# Reshaping an antibody against a dodder HMA domain

The antibody covered a helix face, a neighboring strand and the loop between them on an HMA domain-containing protein from Cuscuta sect. Cleistogrammica. All structures and binding effects described here were computed, not measured.

Target sequence: MSNHEVCGMEMRINLDCPACCKKMDRILLRMKEIEKRKIDGKNNMVVVCGRFDYAEVAIKIRKKMRRRVEILDVQMFTAQPE

Starting antibody Fv: VH: EVQLVQSGAEVKKPGESLKISCKGSGYTFSSYFIGWVRQMPGKGLEWMGVIFLVNSVTRYSPSFQGQVTISADKSISTAYLQWSSLKASDTAMYYCARVSVILGEGVVSYKKGVWGKGTTVTVSS VL: QSVLTQPPSASGTPGQRVTISCSGSSSNIGVSEVYWYQQLPGTAPKLFIYRNNERPSGVPDRFSGSKSGTSASLAISGLRSEDEADYYCAAGDSSTNTDVFGTGTKVTVL

Here is the predicted structure of the unmutated complex.
């Protein structure tokens, strides 16, 4: 078993209401490639981590939320399987 | 804060190859989206393309597709711009910039928040 | 290749208001947000306006941006000698899936 690269991506997306945050949470929960998520509606920020192509994930989120997505940062790191 | 350090000025002859660099530095940050911009002497800014250092995915402006190669070495936080055979018309200032990627409805744009100081490339016989 | 059209020059005396136009199309300014960059002589460009009308920290509020239809505008109120520079608009272009810059405007303070 080899080391696995994990992608972390920080995005800015308008989440100015509780319903928007709830919708975002539902969308992310249904995406199997997302292993961890953090939604900060106050600061319009979403962070996702998992084994994914970051561009594909960002495009899916933009399409499902029908909102502007600003990709602020993407990082790759190695994690051991649990 | 991120700084972008570009390689020094280059004086070349037509037909020679060249690779110039843009190194990101800053406390605790290692992942960058780097765009390249050309400015010919006395002229305006031209978007050349972007590289996503995390996976080396590159997107070129149509005018520059096939004319230059944008690449990266993420282990040293460095992006590159390179020519296999320089032309006199490649004489210009070349800037790199750290960008944010904006996904709109049917359009992608690049917010250029941090710029390098530029690399002057002179190509003459 | 797509470009955004700007007047080549604009001028004013200290304290005046100078406006720079940026004309595009339905494939760029019409569908994307507009950015403005200031380039002081001999230096790299610096982001002055993003998302049509927002200013990064450290950019004076006498700089303002607007967008209408396929055109955008940068206004400099209370013109100062340090505002003498080249100014470039920029936007994403859906027909090329890349960015485009404006032709640039040299602002002169008389």
């Amino acid at each position: 078993m080899s080391n696995h690269e994990v992608c972390g991506m920080e995005m800015r997306i308008n989440l100015d209401c509780p319903a928007c945050c709830k919708k975002m949470d539902r969308i992310l929960l249904r995406m199997k490639e997302i292993e961890k998520r953090k939604i900060d509606g106050k600061n319009n920020m979403v962070v996702v981590c998992g084994r994914f192509d970051y561009a594909e994930v960002a495009i899916k989120i933009r399409k499902k939320m029908r909102r502007r997505v600003e990709i602020l940062d993407v990082q790759m790191f190695t994690a051991q399987p649990e | 804060e991120v700084q972008l350090v570009q390689s020094g000025a280059e004086v070349k002859k037509p037909g020679e190859s060249l690779k110039i660099s843009c190194k990101g530095s800053g406390y605790t940050f290692s992942s960058y989206f780097i765009g390249w911009v050309r400015q010919m002497p006395g002229k305006g800014l031209e978007w050349m393309g972007v590289i996503f250092l995390v996976n080396s995915v590159t997107r070129y402006s149509p005018s520059f597709q096939g004319q230059v190669t944008i690449s990266a070495d993420k282990s040293i936080s460095t992006a590159y711009l390179q020519w296999s055979s320089l032309k006199a018309s490649d004489t210009a200032m070349y800037y790199c910039a750290r960008v944010s990627v904006i996904l709109g409805e049917g359009v992608v744009s690049y917010k250029k928040g941090v710029w390098g100081k530029g690399t002057t490339v002179t190509v003459s016989s | 290749q797509s470009v955004l059209t700007q007047p080549p020059s604009a001028s004013g005396t200290p304290g005046q208001r100078v406006t720079i136009s940026c004309s595009g199309s339905s494939s760029n300014i019409g569908v994307s947000e507009v950015y403005w960059y200031q380039q002081l002589p001999g230096t790299a460009p610096k982001l002055f306006i993003y998302r049509n009308n927002e200013r990064p920290s450290g950019v004076p509020d006498r700089f303002s941006g607007s967008k209408s239809g396929t055109s955008a505008s940068l206004a400099i109120s209370g013109l100062r000698s340090e505002d003498e520079a080249d100014y470039y608009c920029a936007a994403g272009d859906s027909s090329t899936n890349t960015d485009v810059f404006g032709t640039g405007t040299k602002v002169t303070v008389l």

H: and L: mark the antibody's heavy and light chains, each numbered sequentially; unprefixed residues belong to the target. Initially, CDR-H3 formed backbone hydrogen bonds with Val69 and Ile71, CDR-H1 and CDR-H2 covered Tyr54 and Val74, and the light chain met Arg68. Each step modified the incumbent, the best design so far.

## Step 1

H:Phe29Pro/H:Phe33Asn/H:Leu103Tyr altered three hydrophobic residues. H:Phe29 had grazed Gln75, H:Phe33 had rested against Tyr54, Ile71 and Val74, and H:Leu103 had nestled among Ala58, Ile59, Arg62 and Val69.

The variant ranked worse. H:Tyr103 stayed against the helix and H:Glu105 gained a salt bridge to Arg62, but H:Asn33 only brushed Tyr54. Losing aromatic cover over a hydrophobic patch may have outweighed the gain.

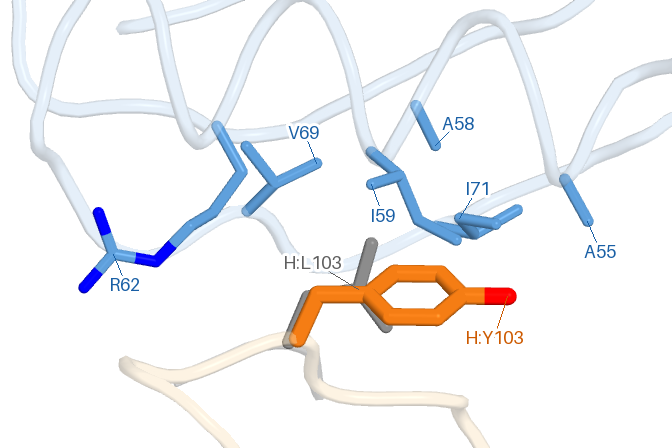
H:Leu103Tyr beside Ala58, Ile59 and Arg62, with the old side chain gray, the new one orange and target residues blue. Dashes in these pictures mark polar contacts in a single prediction; the discussion ignores those that don't recur across predictions.

## Step 2

In H:Phe52Met/H:Asn55Leu/L:Glu33Asp, the phenylalanine had leaned on Tyr54, the asparagine had skimmed it, and the glutamate had formed a salt bridge with Arg68.

Predicted binding was far weaker, and no reliable pose emerged. Possibly methionine substituted poorly for a flat ring, or the shorter aspartate struggled to reach Arg68.

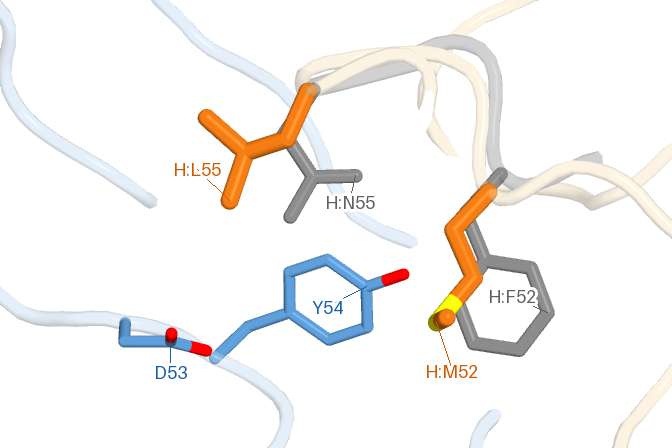
H:Asn55Leu and H:Phe52Met near Asp53 and Tyr54, overlaid on the earlier pose.

## Step 3

H:Phe29Tyr/H:Ser31Leu/H:Leu103Val revisited the phenylalanine near Gln75 and the helix-facing leucine, and replaced a serine hydrogen-bonded to the Val74 backbone.

The calculation disfavored it. H:Val103 still met the helix, but H:Leu31 lay against Leu72 and the antibody shifted, loosening its packing around Val74. Leucine has no hydroxyl, so the lost hydrogen bond was one plausible cost.

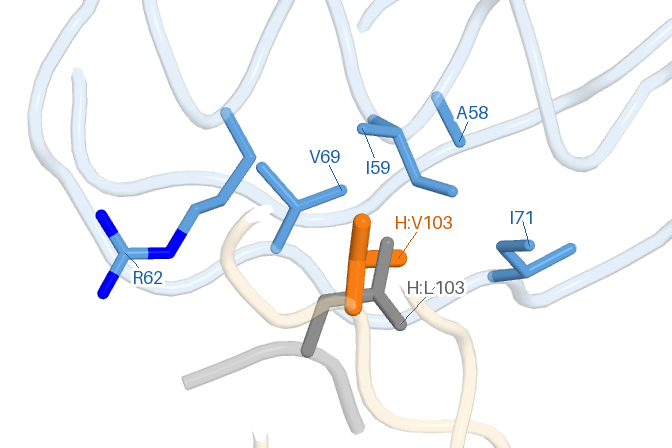
H:Leu103Val among Ala58, Ile59, Arg62, Val69 and Ile71.

## Step 4

H:Ser31Asn/H:Ile102Arg/H:Leu103Ala changed the same serine and leucine, plus an isoleucine lying across Arg68 and Glu70.

By the model, this design was less likely to bind. H:Asn31 and H:Arg102 made only glancing contacts, and H:Ala103 no longer reached Ile59 or Arg62. The pose moved, and a new salt bridge from H:Arg59 to Asp53 apparently could not offset the thinner CDR-H3 packing.

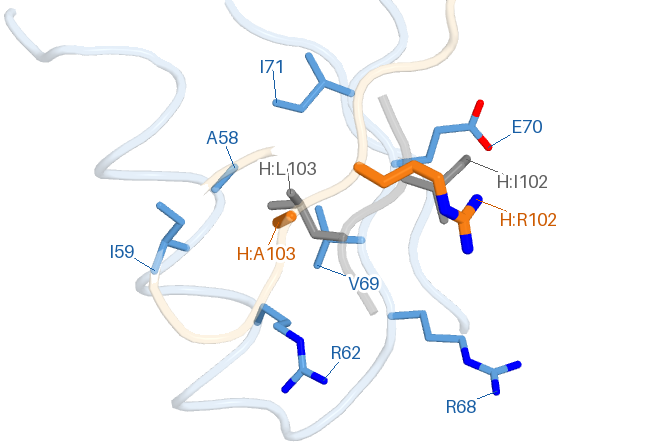
H:Leu103Ala and H:Ile102Arg with Ala58, Arg62, Arg68 and Glu70.

## Step 5

H:Thr28Ser/H:Ile102Val/H:Lys112Met trimmed that isoleucine and replaced two residues without lasting target contacts.

It ranked better and became the incumbent. H:Val102 preserved the packing against Arg68 and Glu70, H:Ser28 brushed Gln75, and H:Met112 stayed off the target. Valine, branched like isoleucine, probably suited the extended backbone, but the contacts did not explain the gain.

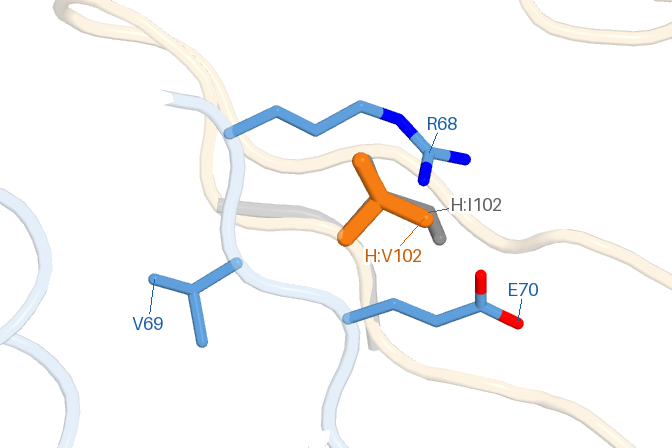
H:Ile102Val beside Arg68, Val69 and Glu70.

## Step 6

Next came H:Phe52Leu/H:Ser100Glu/H:Val102Trp. In the incumbent, H:Phe52 lightly touched Tyr54, H:Ser100 hydrogen-bonded to Glu70, and H:Val102 spanned Arg68 and Glu70.

The combination was strongly disfavored by the calculation and could not be placed with confidence. The new glutamate may have repelled Glu70, and tryptophan may have crowded the strand.

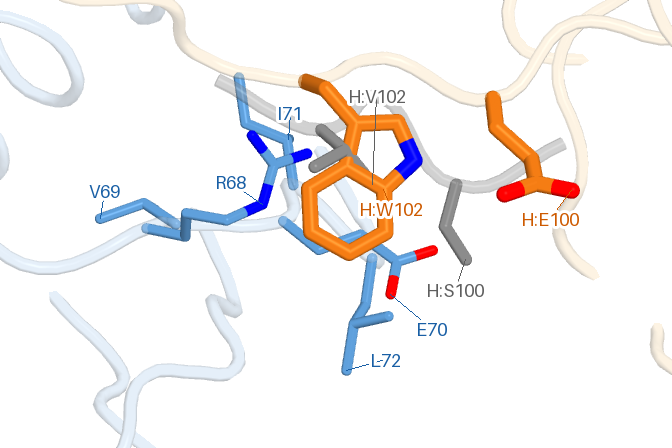
H:Val102Trp and H:Ser100Glu near Arg68, Glu70 and Leu72.

## Step 7

H:Ser31Thr/H:Val101Ile/H:Val102Arg enlarged three residues along the target strand. H:Ser31 had engaged Val74 and Gln75, H:Val101 the Ile71 backbone, and H:Val102 Arg68 and Glu70.

This variant ranked far worse, with no dependable pose. Extra bulk may have disturbed the backbone pairing, or arginine may have been unwelcome beside Arg68.

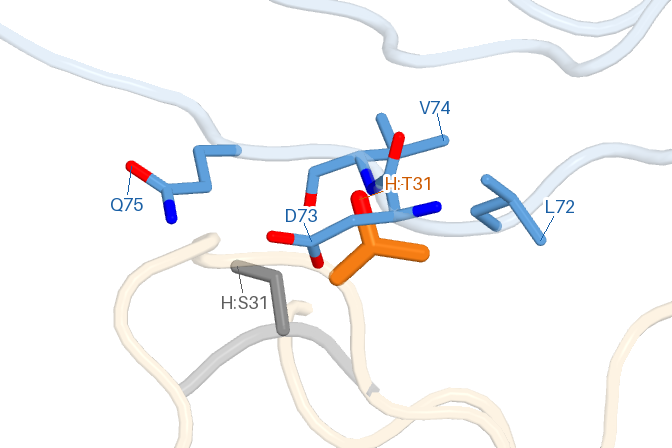
H:Ser31Thr near Asp73, Val74 and Gln75, superimposed on the earlier pose.

## Step 8

Before H:Tyr32Met/H:Phe33Tyr/H:Leu103Ile, the tyrosine had grazed Asp73, the phenylalanine had covered Ile71 and Val74, and the leucine had met Ala58, Ile59 and Arg62.

These replacements were predicted to be highly damaging. H:Met32 made no steady contact, H:Tyr33 traded its strand contacts for packing and a hydrogen bond with Tyr54, and H:Ile103 lost Ile59. Side-chain shape seemingly mattered even among similar residues.

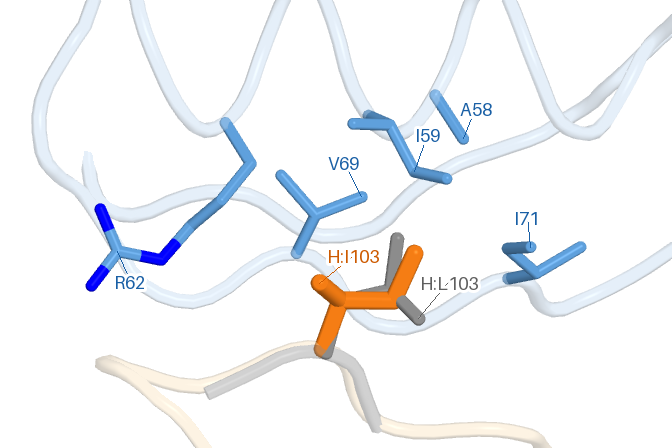
H:Leu103Ile with Ala58, Ile59 and Arg62.

## Step 9

H:Ser31Asn/H:Phe33Met/H:Ser100Pro replaced the serines bonded to Val74 and Glu70, along with the ring over Ile71 and Val74.

The model judged binding much less likely and left the pose uncertain. Proline offers no hydrogen-bond donor and restricts the backbone, which may have distorted CDR-H3.

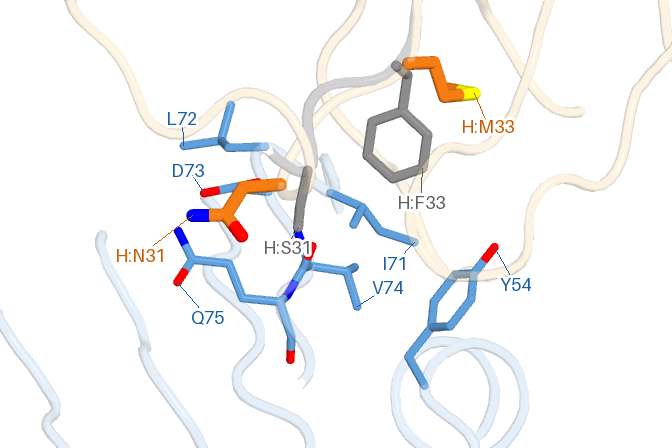
H:Ser31Asn and H:Phe33Met near Tyr54, Ile71 and Val74, laid onto the earlier pose.

## Step 10

H:Phe52Tyr/H:Val102Trp/H:Leu103Tyr enlarged the residues that had touched Tyr54, the Arg68 and Glu70 pair, and the helix, respectively.

The result ranked far worse and lacked a trustworthy pose. Tyrosine had fitted at H:103 in step 1, whereas both designs carrying H:Trp102 were unplaceable, casting suspicion on tryptophan without isolating it.

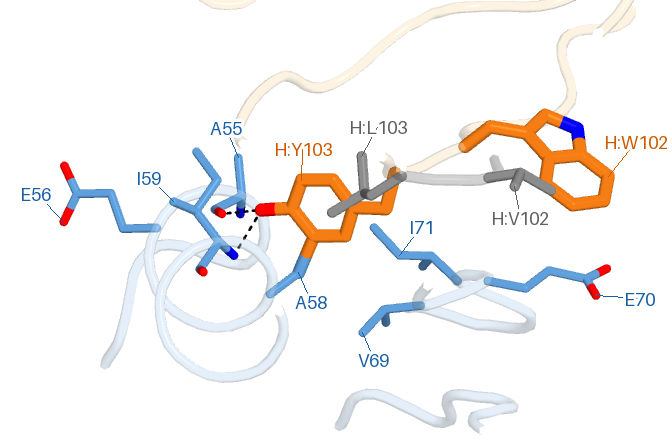
H:Leu103Tyr and H:Val102Trp near Ala58, Ile59, Val69 and Glu70.

## Step 11

H:Ser100Arg/H:Gly104Leu/H:Val108Thr stayed within CDR-H3. The serine had bonded to Glu70, the glycine had skimmed Arg62, and the valine had lacked a steady partner.

Predicted binding was stronger, making this the incumbent. H:Arg100 formed a salt bridge with Glu70 and lay along Leu72, despite the like charge of nearby Arg12. H:Leu104 settled against Arg68, while H:Thr108 remained unengaged. Elsewhere, H:Phe33 gained Tyr54 and H:Phe52 gained Val74, as H:Val54 lost both. Charge pairing and added nonpolar contact may each have helped.

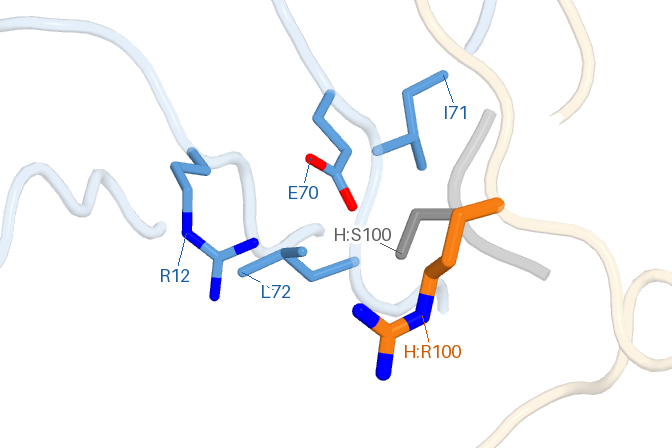
H:Ser100Arg with Arg12, Glu70 and Leu72.

## Step 12

H:Phe29Ser/H:Tyr32Leu/H:Val57Ala shrank three peripheral residues. Only H:Phe29, against Gln75, had held a steady contact.

The calculation favored this variant, which became the incumbent. None of the new residues engaged the target consistently, so direct contacts left the improvement unexplained.

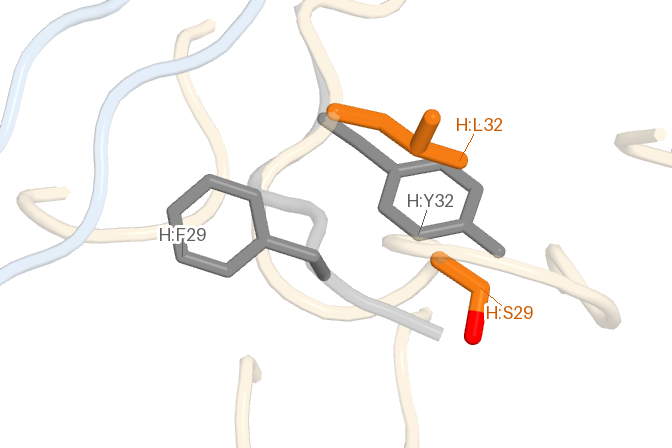
H:Phe29Ser and H:Tyr32Leu, with the old antibody laid onto the new pose and no target residue close enough to draw.

## Step 13

H:Phe33Leu/H:Leu103Arg/L:Arg51Gly replaced the ring on Tyr54, the leucine against the helix, and an arginine that had pressed against Arg68 despite their shared charge.

Predicted binding weakened sharply, and no convincing pose remained. Any relief of repulsion at Arg68 was perhaps outweighed by lost packing and by placing a positive charge in the largely nonpolar site beside Arg62.

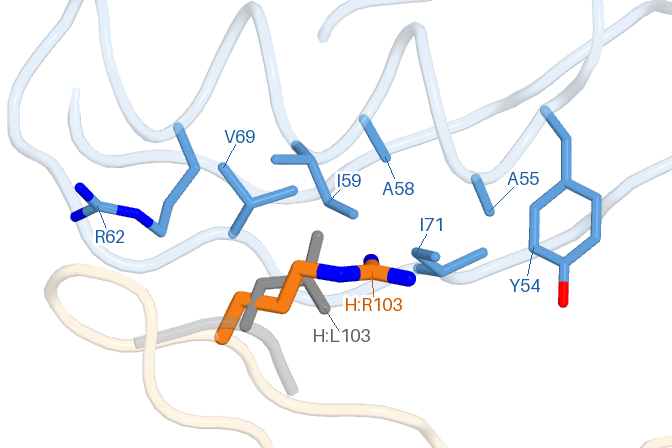
H:Leu103Arg among Ala58, Ile59 and Arg62, overlaid on the earlier pose.

## Step 14

H:Arg98Gln/H:Arg100Ile/L:Glu33Gln removed three charges. H:Arg98 had brushed Leu72, while H:Arg100 and L:Glu33 had formed salt bridges with Glu70 and Arg68, respectively.

It ranked far worse. H:Gln98 lost touch with the target, H:Ile100 merely rested on Glu70, and L:Gln33 hydrogen-bonded to Arg68, which now also lay near the positive H:Lys111. Neutral contacts were probably poor substitutes for the salt bridges.

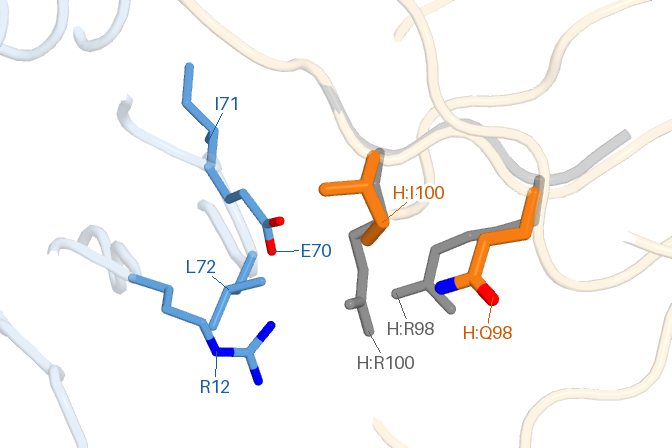
H:Arg100Ile and H:Arg98Gln near Arg12, Glu70 and Leu72.

## Step 15

In H:Ser28Lys/H:Val101Thr/H:Leu103Thr, the serine had grazed Asp73 and Gln75, the valine had packed and paired with Ile71, and the leucine had contacted the helix and the Val69 backbone.

The set was predicted to be severely damaging, and its pose was unresolved. Threonine's hydroxyl plausibly suited neither hydrophobic site.

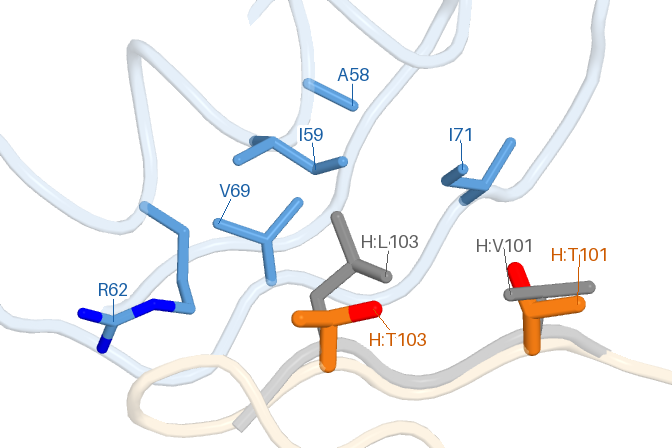
H:Leu103Thr and H:Val101Thr near Ala58, Ile59 and Ile71, superimposed on the earlier pose.

## What the predictions favored

The best design came from step 12, combined the replacements of steps 5, 11 and 12, and ranked far better than the start, with a confidently predicted interface.

Final antibody Fv: VH: EVQLVQSGAEVKKPGESLKISCKGSGYSSSSLFIGWVRQMPGKGLEWMGVIFLVNSATRYSPSFQGQVTISADKSISTAYLQWSSLKASDTAMYYCARVRVVLLEGVTSYKMGVWGKGTTVTVSS VL: QSVLTQPPSASGTPGQRVTISCSGSSSNIGVSEVYWYQQLPGTAPKLFIYRNNERPSGVPDRFSGSKSGTSASLAISGLRSEDEADYYCAAGDSSTNTDVFGTGTKVTVL

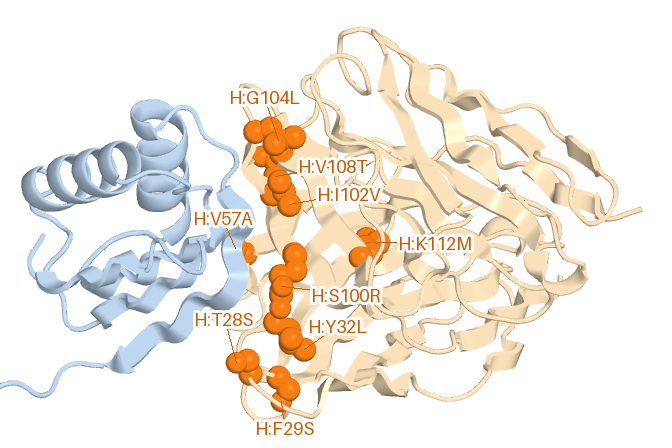
The final complex, with the target pale blue, the antibody pale orange and side chains differing from the start as orange spheres.

The predictions favored a CDR-H3 paired through its backbone with Val69 and Ile71 and carrying aliphatic side chains: H:Val101 on Ile71, a compact H:Val102 across Arg68 and Glu70, H:Leu103 against the helix, and H:Leu104 on Arg68. Complementary charges flanked this core, with H:Arg100 and H:Lys111 facing Glu70 and L:Glu33 facing Arg68. The rings of H:Phe33 and H:Phe52 covered Tyr54, H:Val54 met Met76, and the small, polar H:Ser31 ended up hydrogen-bonded to Asp73.

Because replacements always came in groups, single-position preferences remained inferences. The calculation disfavored designs that replaced H:Leu103, H:Ser31 or either of those phenylalanines, put tryptophan or arginine at H:102, placed an acid or a nonpolar residue at H:100, or shortened or neutralized L:Glu33.